Interviewer: Which surface of the target does the binder cover?

Designer: A largely helical face of a JAB domain-containing protein from Candidatus Lokiarchaeota, with aromatic and aliphatic side chains at its centre and loops along its edge. The binder, an 81-residue minibinder, lays its helix across that face, with support from its strands.

Interviewer: The target sequence is: MYQLKVEKDIILFVNLDVLDEIKRCVKKAYPNEACGLIFGTILEKKKLNSENEYSYHYYGYKFECIESSRKSPVAFLMDDYNKLVEISSKYSNDYNYQLLSIVHSHPGSAYPSGIDIPYMKSYYKSGISKFKYLIWTIMDRNSEELNGFIYIFDELKQISVKIRKF

The starting binder is: MEFKHKNYVVTMKRGKNEKGKLKVIIDIDFSDEATEDDKANAFLIGMLESRSILKAADVDGTLTIKIEKKGIKIFVDVDKN

Predicted starting complex, target first:
């Protein structure tokens, strides 16, 4: 029986430029939590020896920082969401990129909080195909440690995050 | 709040739960022409809005999703447990 080793079977490759943009987004959001989106491609790779074993390599090509300022729930509603829809359309239409990851920061940890887990589960349970393989990426604001997580097999699992130039 | 797009509408209503704490219902209604991108964008809007509400309250909450034939309902129930 094959057991999927999520930490080595699912890898998010973060472009060096994307990492720099994440860091800037996190610094700009201080003292608040940063939020952003990684867009790119997913490559399925068949492992050797034809055991029907696969690894999944995510390539993060572009990053968009989402304004994290909290003006009010009413003021927050329209203009920010119009911009979000425009960004998503741009990457899908012009680059054929998909949403790979939602990124956010924590003041002292690169791990999910209690409030994060229900949110991550809810994207998984939505039944929306684009979120079936969504990665959650968390940066510790202080150390700049960057970790990735996926909700799969009804559990939250840590995945590999690697910084590369591509 | 109401966000209208060609192929979907996201609405948000606030209320109170059994303990008098914040309760939010986010309704996402899709037209028959809604693409996968439309569905993803609408859901992301609803989830970002619900997260900002919970973070502003600085308390624990329960998030529940109900899938319907023509849409999705997101229930945010702050401090219910």
């Amino acid at each position: 029986m094959y057991q999927l080793k999520v930490e080595k079977d699912i890898i998010l490759f973060v472009n060096l430029d994307v990492l720099d943009e994440i860091k800037r987004c996190v610094k700009k959001a201080y003292p608040n939590e940063a939020c952003g989106l990684i867009f790119g491609t997913i490559l399925e790779k068949k492992k050797l020896n034809s055991e029907n074993e696969y690894s999944y390599h995510y390539y993060g090509y572009k990053f968009e920082c989402i304004e994290s300022s909290r003006k009010s729930p009413v003021a927050f509603l329209m203009d920010d969401y119009n911009k979000l829809v425009e960004i998503s359309s741009k990457y899908s239409n012009d680059y054929n990129y998909q949403l790979l990851s939602i990124v956010h920061s924590h003041p002292g940890s690169a791990y999910p909080s209690g409030i994060d887990i229900p949110y991550m589960k809810s994207y998984y349970k939505s039944g929306i195909s684009k979120f079936k393989y969504l990665i959650w990426t968390i940066m510790d604001r202080n150390s700049e440690e960057l970790n990735g997580f996926i909700y799969i097999f009804d559990e939250l699992k840590q995945i590999s995050v690697k910084i590369r130039k591509f | 709040m109401e966000f209208k797009h060609k192929n979907y509408v996201v609405t948000m209503k606030r209320g109170k739960n059994e303990k008098g704490k914040l309760k939010v219902i986010i309704d996402i209604d899709f037209s028959d022409e809604a693409t996968e991108d439309d569905k993803a964008n609408a859901f992301l809007i609803g989830m970002l809005e619900s997260r900002s509400i919970l973070k502003a309250a600085d308390v624990d909450g329960t998030l529940t999703i109900k899938i319907e034939k023509k849409g999705i309902k997101i229930f945010v129930d702050v401090d219910k447990n």

How are candidates judged?

Designer: Each is compared with the template, the best design so far. All structures and outcomes here are computed, with every verdict resting on how a modelled interface scores rather than on a measurement.

Interviewer: What happens with Leu48→Gln and Leu54→Gly together, both in the binder's helix?

Designer: That candidate comes out behind in the prediction. Leu48 only grazes the target, whereas Gln48 hydrogen-bonds to the backbone of target Met78 and lies against Tyr81. But Gly54 gives up leucine's contact with target Ile115 and Tyr119, and the binder's salt bridges to target Glu33 disappear. Glycine may also loosen the helix, though neither mutation is tested alone.

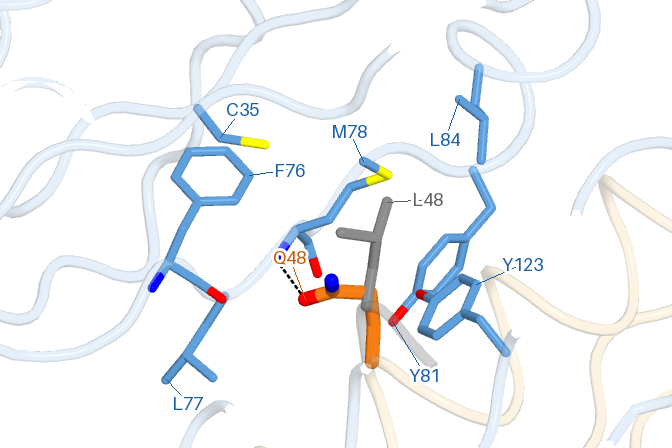
Leu48→Gln near target Met78 and Tyr81, with the old side chain gray, the new one orange and target residues blue. Throughout, dashed lines are the polar contacts of just the one model drawn; the text follows the consensus of the predictions, so the two can differ.

Interviewer: And Leu48→Asn with Ile67→Val?

Designer: Predicted binding is stronger, and this pair becomes the template. Asn48 nestles against target Leu77, Met78 and Tyr81, hydrogen-bonding to the Met78 backbone and to Tyr81. Val67, on a binder strand, touches target Ser126 just as isoleucine does. A small amide plausibly suits the exposed polar groups near 48, but the mutations arrive together, so neither can claim the gain.

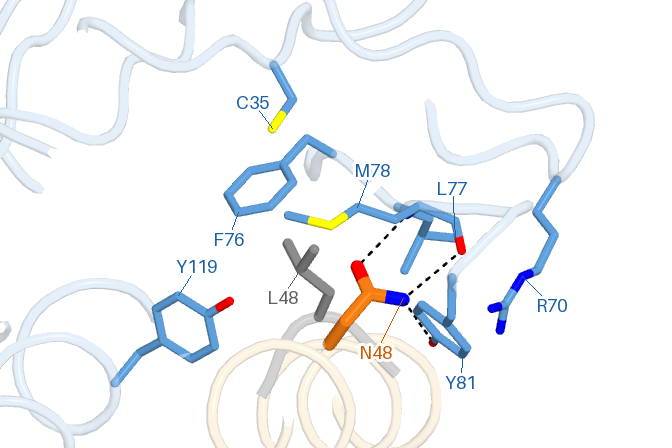
Leu48→Asn beside target Leu77, Met78 and Tyr81.

Interviewer: What about the neighbouring Glu49→Asp?

Designer: It is far inferior by the score. Binder Glu49 forms a salt bridge with target Arg70 and a hydrogen bond with Tyr81. Aspartate keeps the hydrogen bond and touches target Phe76, but the bridge is gone, and binder Asn48 loses its packing against target Leu77 and Met78. The charge is unchanged, so the shorter reach is the likely problem.

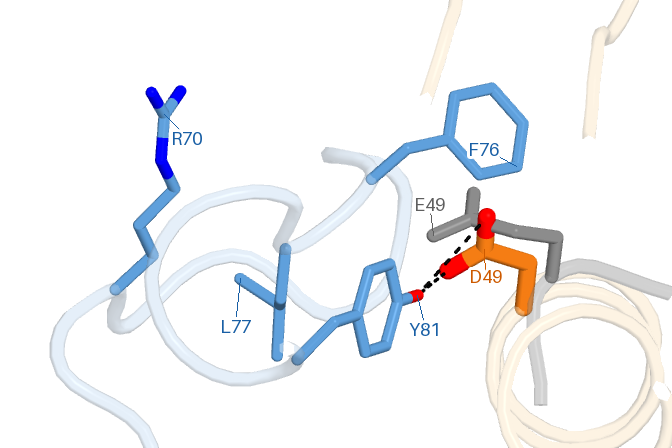
Glu49→Asp with target Arg70, Phe76 and Tyr81.

Interviewer: How does Lys55→Ile fare, further along the helix?

Designer: The prediction is essentially level, so the template stays. Lysine rests against target Val74, and isoleucine against the adjacent Ala75. One modest loop contact replaces another, which suggests the positive charge matters little here.

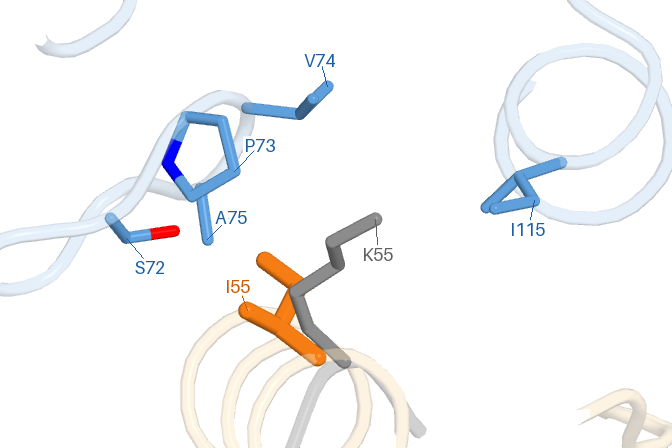
Lys55→Ile by target Val74 and Ala75.

Interviewer: And Ile45→Leu?

Designer: That is a predicted loss. Binder Ile45 sits against target Tyr81, which leucine hardly reaches, and binder Asn48 shifts its packing from target Met78 to Phe76. The two side chains are isomers, so the position of the branch probably matters for meeting the ring.

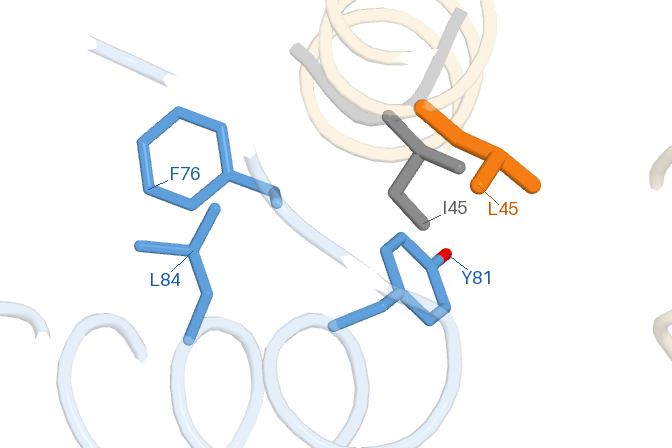
Ile45→Leu next to target Tyr81 and Leu84.

Interviewer: What does Lys55→Phe do?

Designer: Predicted binding is weaker. The ring spreads over target Ser72, Pro73 and Val74, where lysine meets only Val74, while binder Asn48 loses its packing against target Met78. Since isoleucine is tolerated, hydrophobicity is an unlikely culprit. The bulkier ring may disturb how the loop fits the helix.

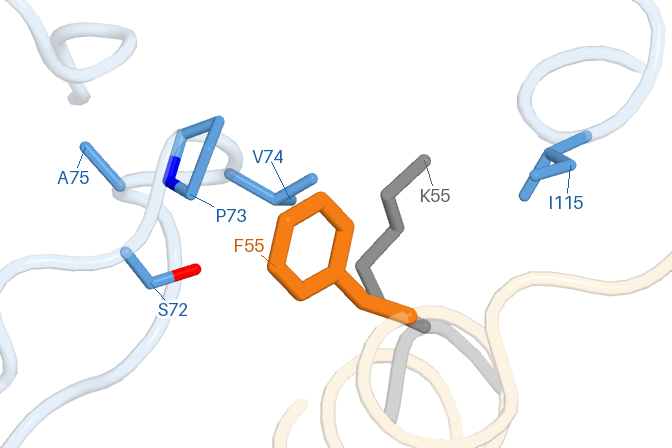
Lys55→Phe along target Ser72, Pro73 and Val74.

Interviewer: How about Ile45→Tyr?

Designer: This candidate is inferior by the score. Tyrosine touches target Met78 in place of Tyr81, and binder Asn48 parts from target Leu77. Both replacements at 45 weaken the contact with Tyr81, so isoleucine's shape seems the better match.

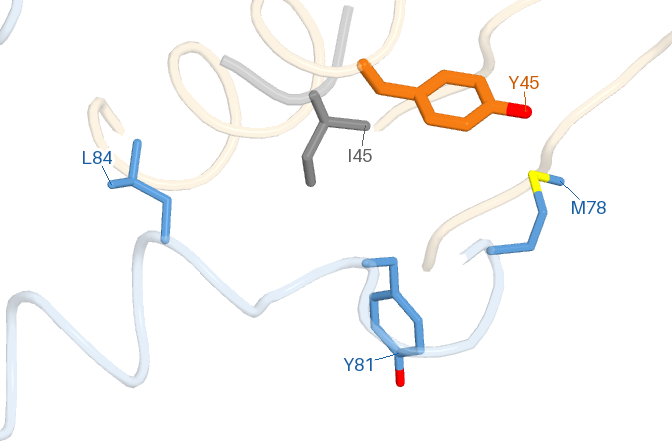
Ile45→Tyr near target Met78 and Tyr81.

Interviewer: What comes of Ser52→Asp, also in the helix?

Designer: It falls behind in the prediction. Binder Ser52 just brushes target Arg70 and Leu77, and aspartate is equally distant from target Lys71, Ser72 and Leu77. No salt bridge forms, despite the basic neighbours. A few contacts appear elsewhere, so the contacts don't explain the loss.

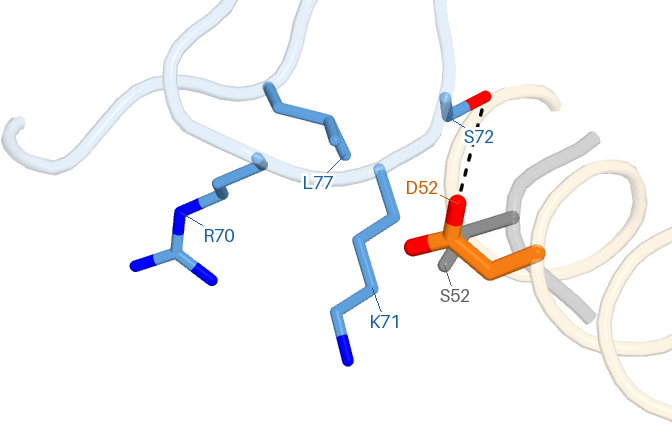
Ser52→Asp near target Arg70, Lys71, Ser72 and Leu77.

Interviewer: And Ala40→Leu, toward the start of the helix?

Designer: The predicted loss is large. Binder Ala40 tucks against target Lys130 and Phe131, and leucine also reaches Leu84, Val85 and Ile128. Meanwhile binder Glu36 loses its hydrogen bond to the backbone of target Ser129, binder Lys39 leaves target Ile128, and binder Leu44 leaves target Phe131. I infer that the extra bulk wedges the helix out of its seat.

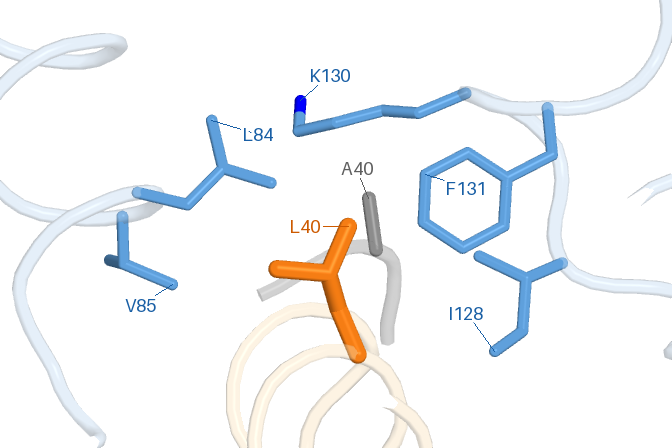
Ala40→Leu among target Leu84, Val85, Ile128, Lys130 and Phe131.

Interviewer: What about Ala40→Lys?

Designer: Predicted binding is far weaker. The binder cannot be placed reliably, so there are no new contacts to interpret. Lysine would bring a long, positive side chain into alanine's spot beside target Lys130 and Phe131. Together with leucine, this suggests a shortage of room, perhaps compounded by charge repulsion.

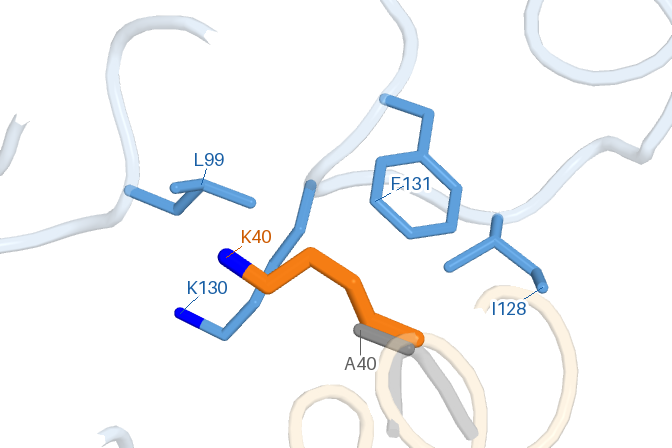
Ala40→Lys laid onto the template's pose, with target Ile128, Lys130 and Phe131.

Interviewer: How does Leu44→Asn combined with Glu49→Asp do?

Designer: The pair comes out behind in the prediction. In mid-helix, binder Leu44 contacts target Leu84, Tyr123 and Phe131. Asparagine keeps Leu84 and hydrogen-bonds to Tyr123, but loses Phe131. Binder Asp49 holds neither target Arg70 nor Tyr81. Since Glu49→Asp alone does even worse, the loss can't be pinned on Asn44.

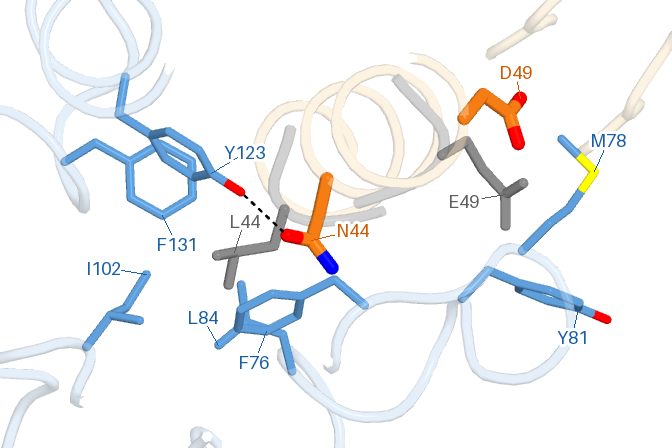
Leu44→Asn and Glu49→Asp with target Tyr81, Leu84, Tyr123 and Phe131.

Interviewer: And Ala34→Val, in the loop before the helix?

Designer: The score is about the same, and the template stays. Neither alanine nor valine makes a lasting contact with the target, so the added methyl groups presumably have nothing to engage.

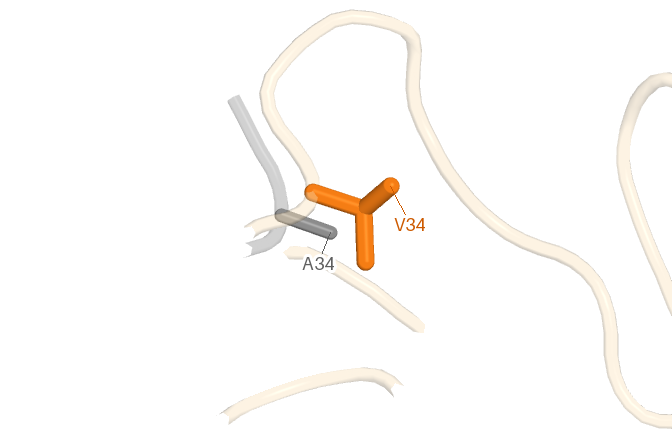
Ala34→Val, with no target residue close enough to draw.

Interviewer: What happens with Leu44→Met?

Designer: It is superior by the score and joins the template. Methionine meets the same target residues as leucine: Leu84, Tyr123 and Phe131. The contacts therefore don't explain the gain, though a longer, unbranched side chain may mould itself better to this hydrophobic pocket.

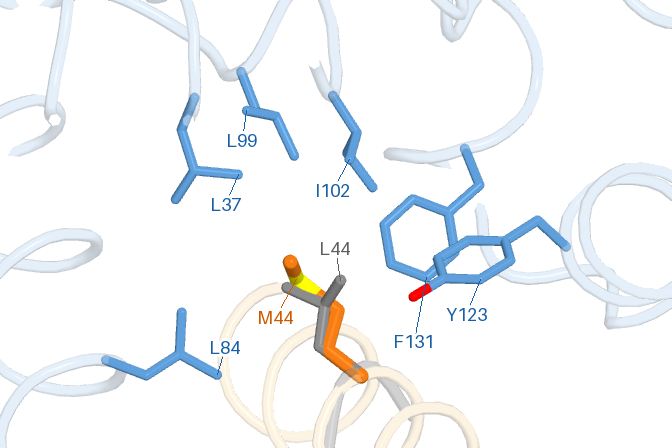
Leu44→Met among target Leu84, Ile102, Tyr123 and Phe131.

Interviewer: And Val59→Phe, in the loop after the helix?

Designer: That is a predicted gain, and it is carried forward too. Valine has no stable contact with the target, while phenylalanine reaches target Ile115. Binder Asp37 also gains a hydrogen bond to target Ser92, and binder Lys55 touches target Ser72. The ring probably helps by covering a hydrophobic side chain at the rim of the interface.

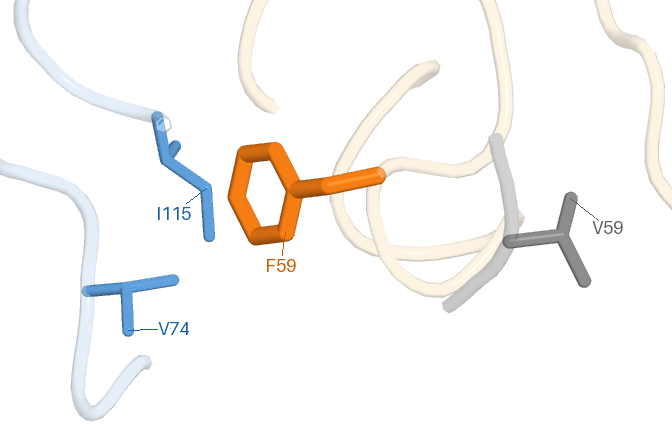
Val59→Phe near target Val74 and Ile115, with the old binder laid onto the new pose.

Interviewer: What does Met44→Ser do?

Designer: It lands far behind in the prediction. In the current template, binder Met44 contacts target Leu84, Ile102, Tyr123 and Phe131. Serine loses them all and touches only target Phe76, and the bond between binder Asp37 and target Ser92 goes too. Such a small polar side chain likely leaves the pocket unfilled.

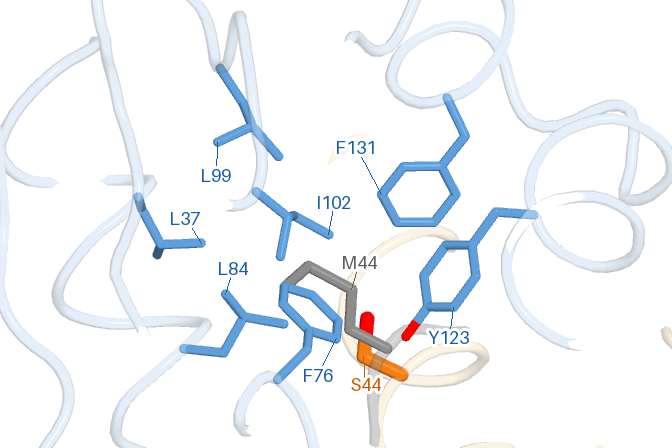
Met44→Ser with target Phe76, Leu84, Ile102, Tyr123 and Phe131.

Interviewer: How about Phe43→Lys with Leu63→Phe?

Designer: Predicted binding is much weaker, and no trustworthy arrangement of the complex emerges. In the template, Phe43 on the binder's helix lies among target Ser122, Tyr123, Ser126, Ile128 and Phe131, while Leu63 on a strand meets target Tyr119. Replacing that enclosed ring with a charge is a plausible cause, but crowding from Phe63 could also contribute.

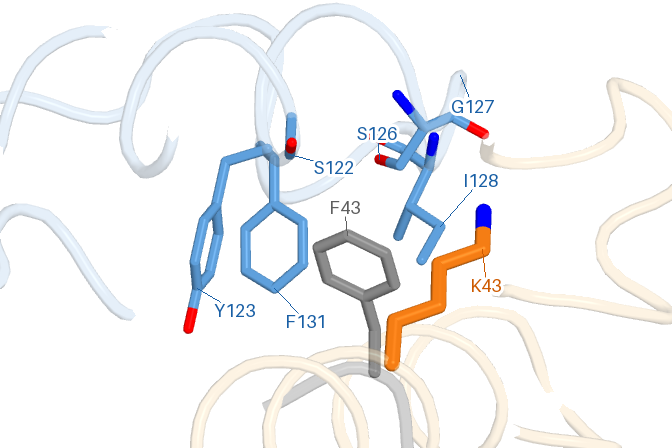
Phe43→Lys laid onto the template's pose, with target Ser122, Tyr123, Ser126, Ile128 and Phe131.

Interviewer: And Met47→Tyr, a helical turn along?

Designer: The result is a large predicted loss. Tyrosine keeps methionine's contacts with target Tyr119, Ser122 and Tyr123, and adds a hydrogen bond to Ser122. However, binder Asn48 loses its hydrogen bond to target Tyr81, and binder Phe3 leaves target Asn82. The rigid ring may shift the binder, although these changes only partly account for so large a drop.

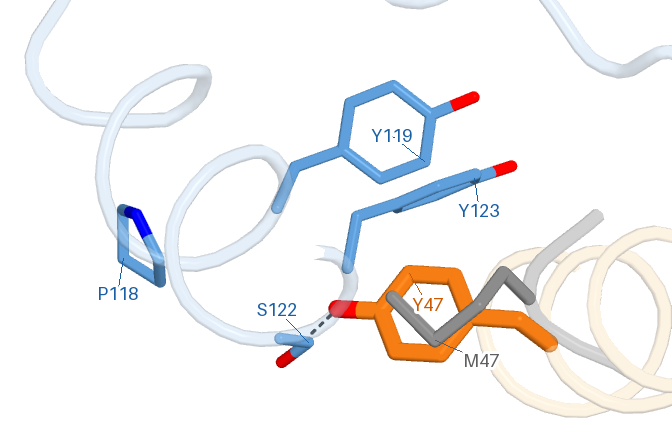
Met47→Tyr against target Tyr119, Ser122 and Tyr123.

Interviewer: Which design is best overall?

Designer: The one carrying Leu44→Met, Leu48→Asn, Val59→Phe and Ile67→Val. It is far superior to the start by the score, and its interface is confidently predicted.

Its sequence is: MEFKHKNYVVTMKRGKNEKGKLKVIIDIDFSDEATEDDKANAFMIGMNESRSILKAADFDGTLTIKVEKKGIKIFVDVDKN

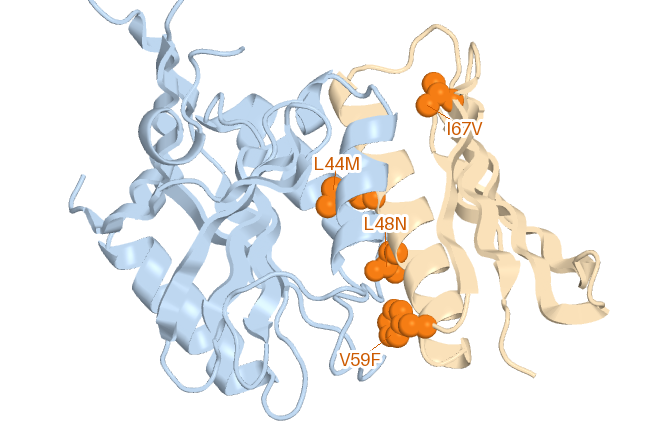
The final complex, with the target pale blue, the binder pale orange and side chains that differ from the start as orange spheres.

Interviewer: So what does this target want from a binder?

Designer: The predictions favor a helix with a close-fitting hydrophobic centre. That means a small alanine at binder position 40 against target Lys130 and Phe131, and flexible methionines at 44 and 47, on the Leu84 pocket and the Tyr119 patch respectively. Binder Phe43 covers target Tyr123, Ile128 and Phe131, though it is never changed alone.

Around target Tyr81, they favor isoleucine at binder position 45 and a glutamate at 49 long enough to reach target Arg70. Asparagine at 48 supplies hydrogen bonds there, with its benefit seen only alongside Val67. At the rim, phenylalanine at binder position 59 reaches target Ile115.

The changes to avoid in the binder, by these predictions, are bulk at 40, rings at 45, 47 or 55, serine at 44, and aspartate at 49 or 52. Extra contacts at one position often accompany a predicted loss when other residues give up theirs.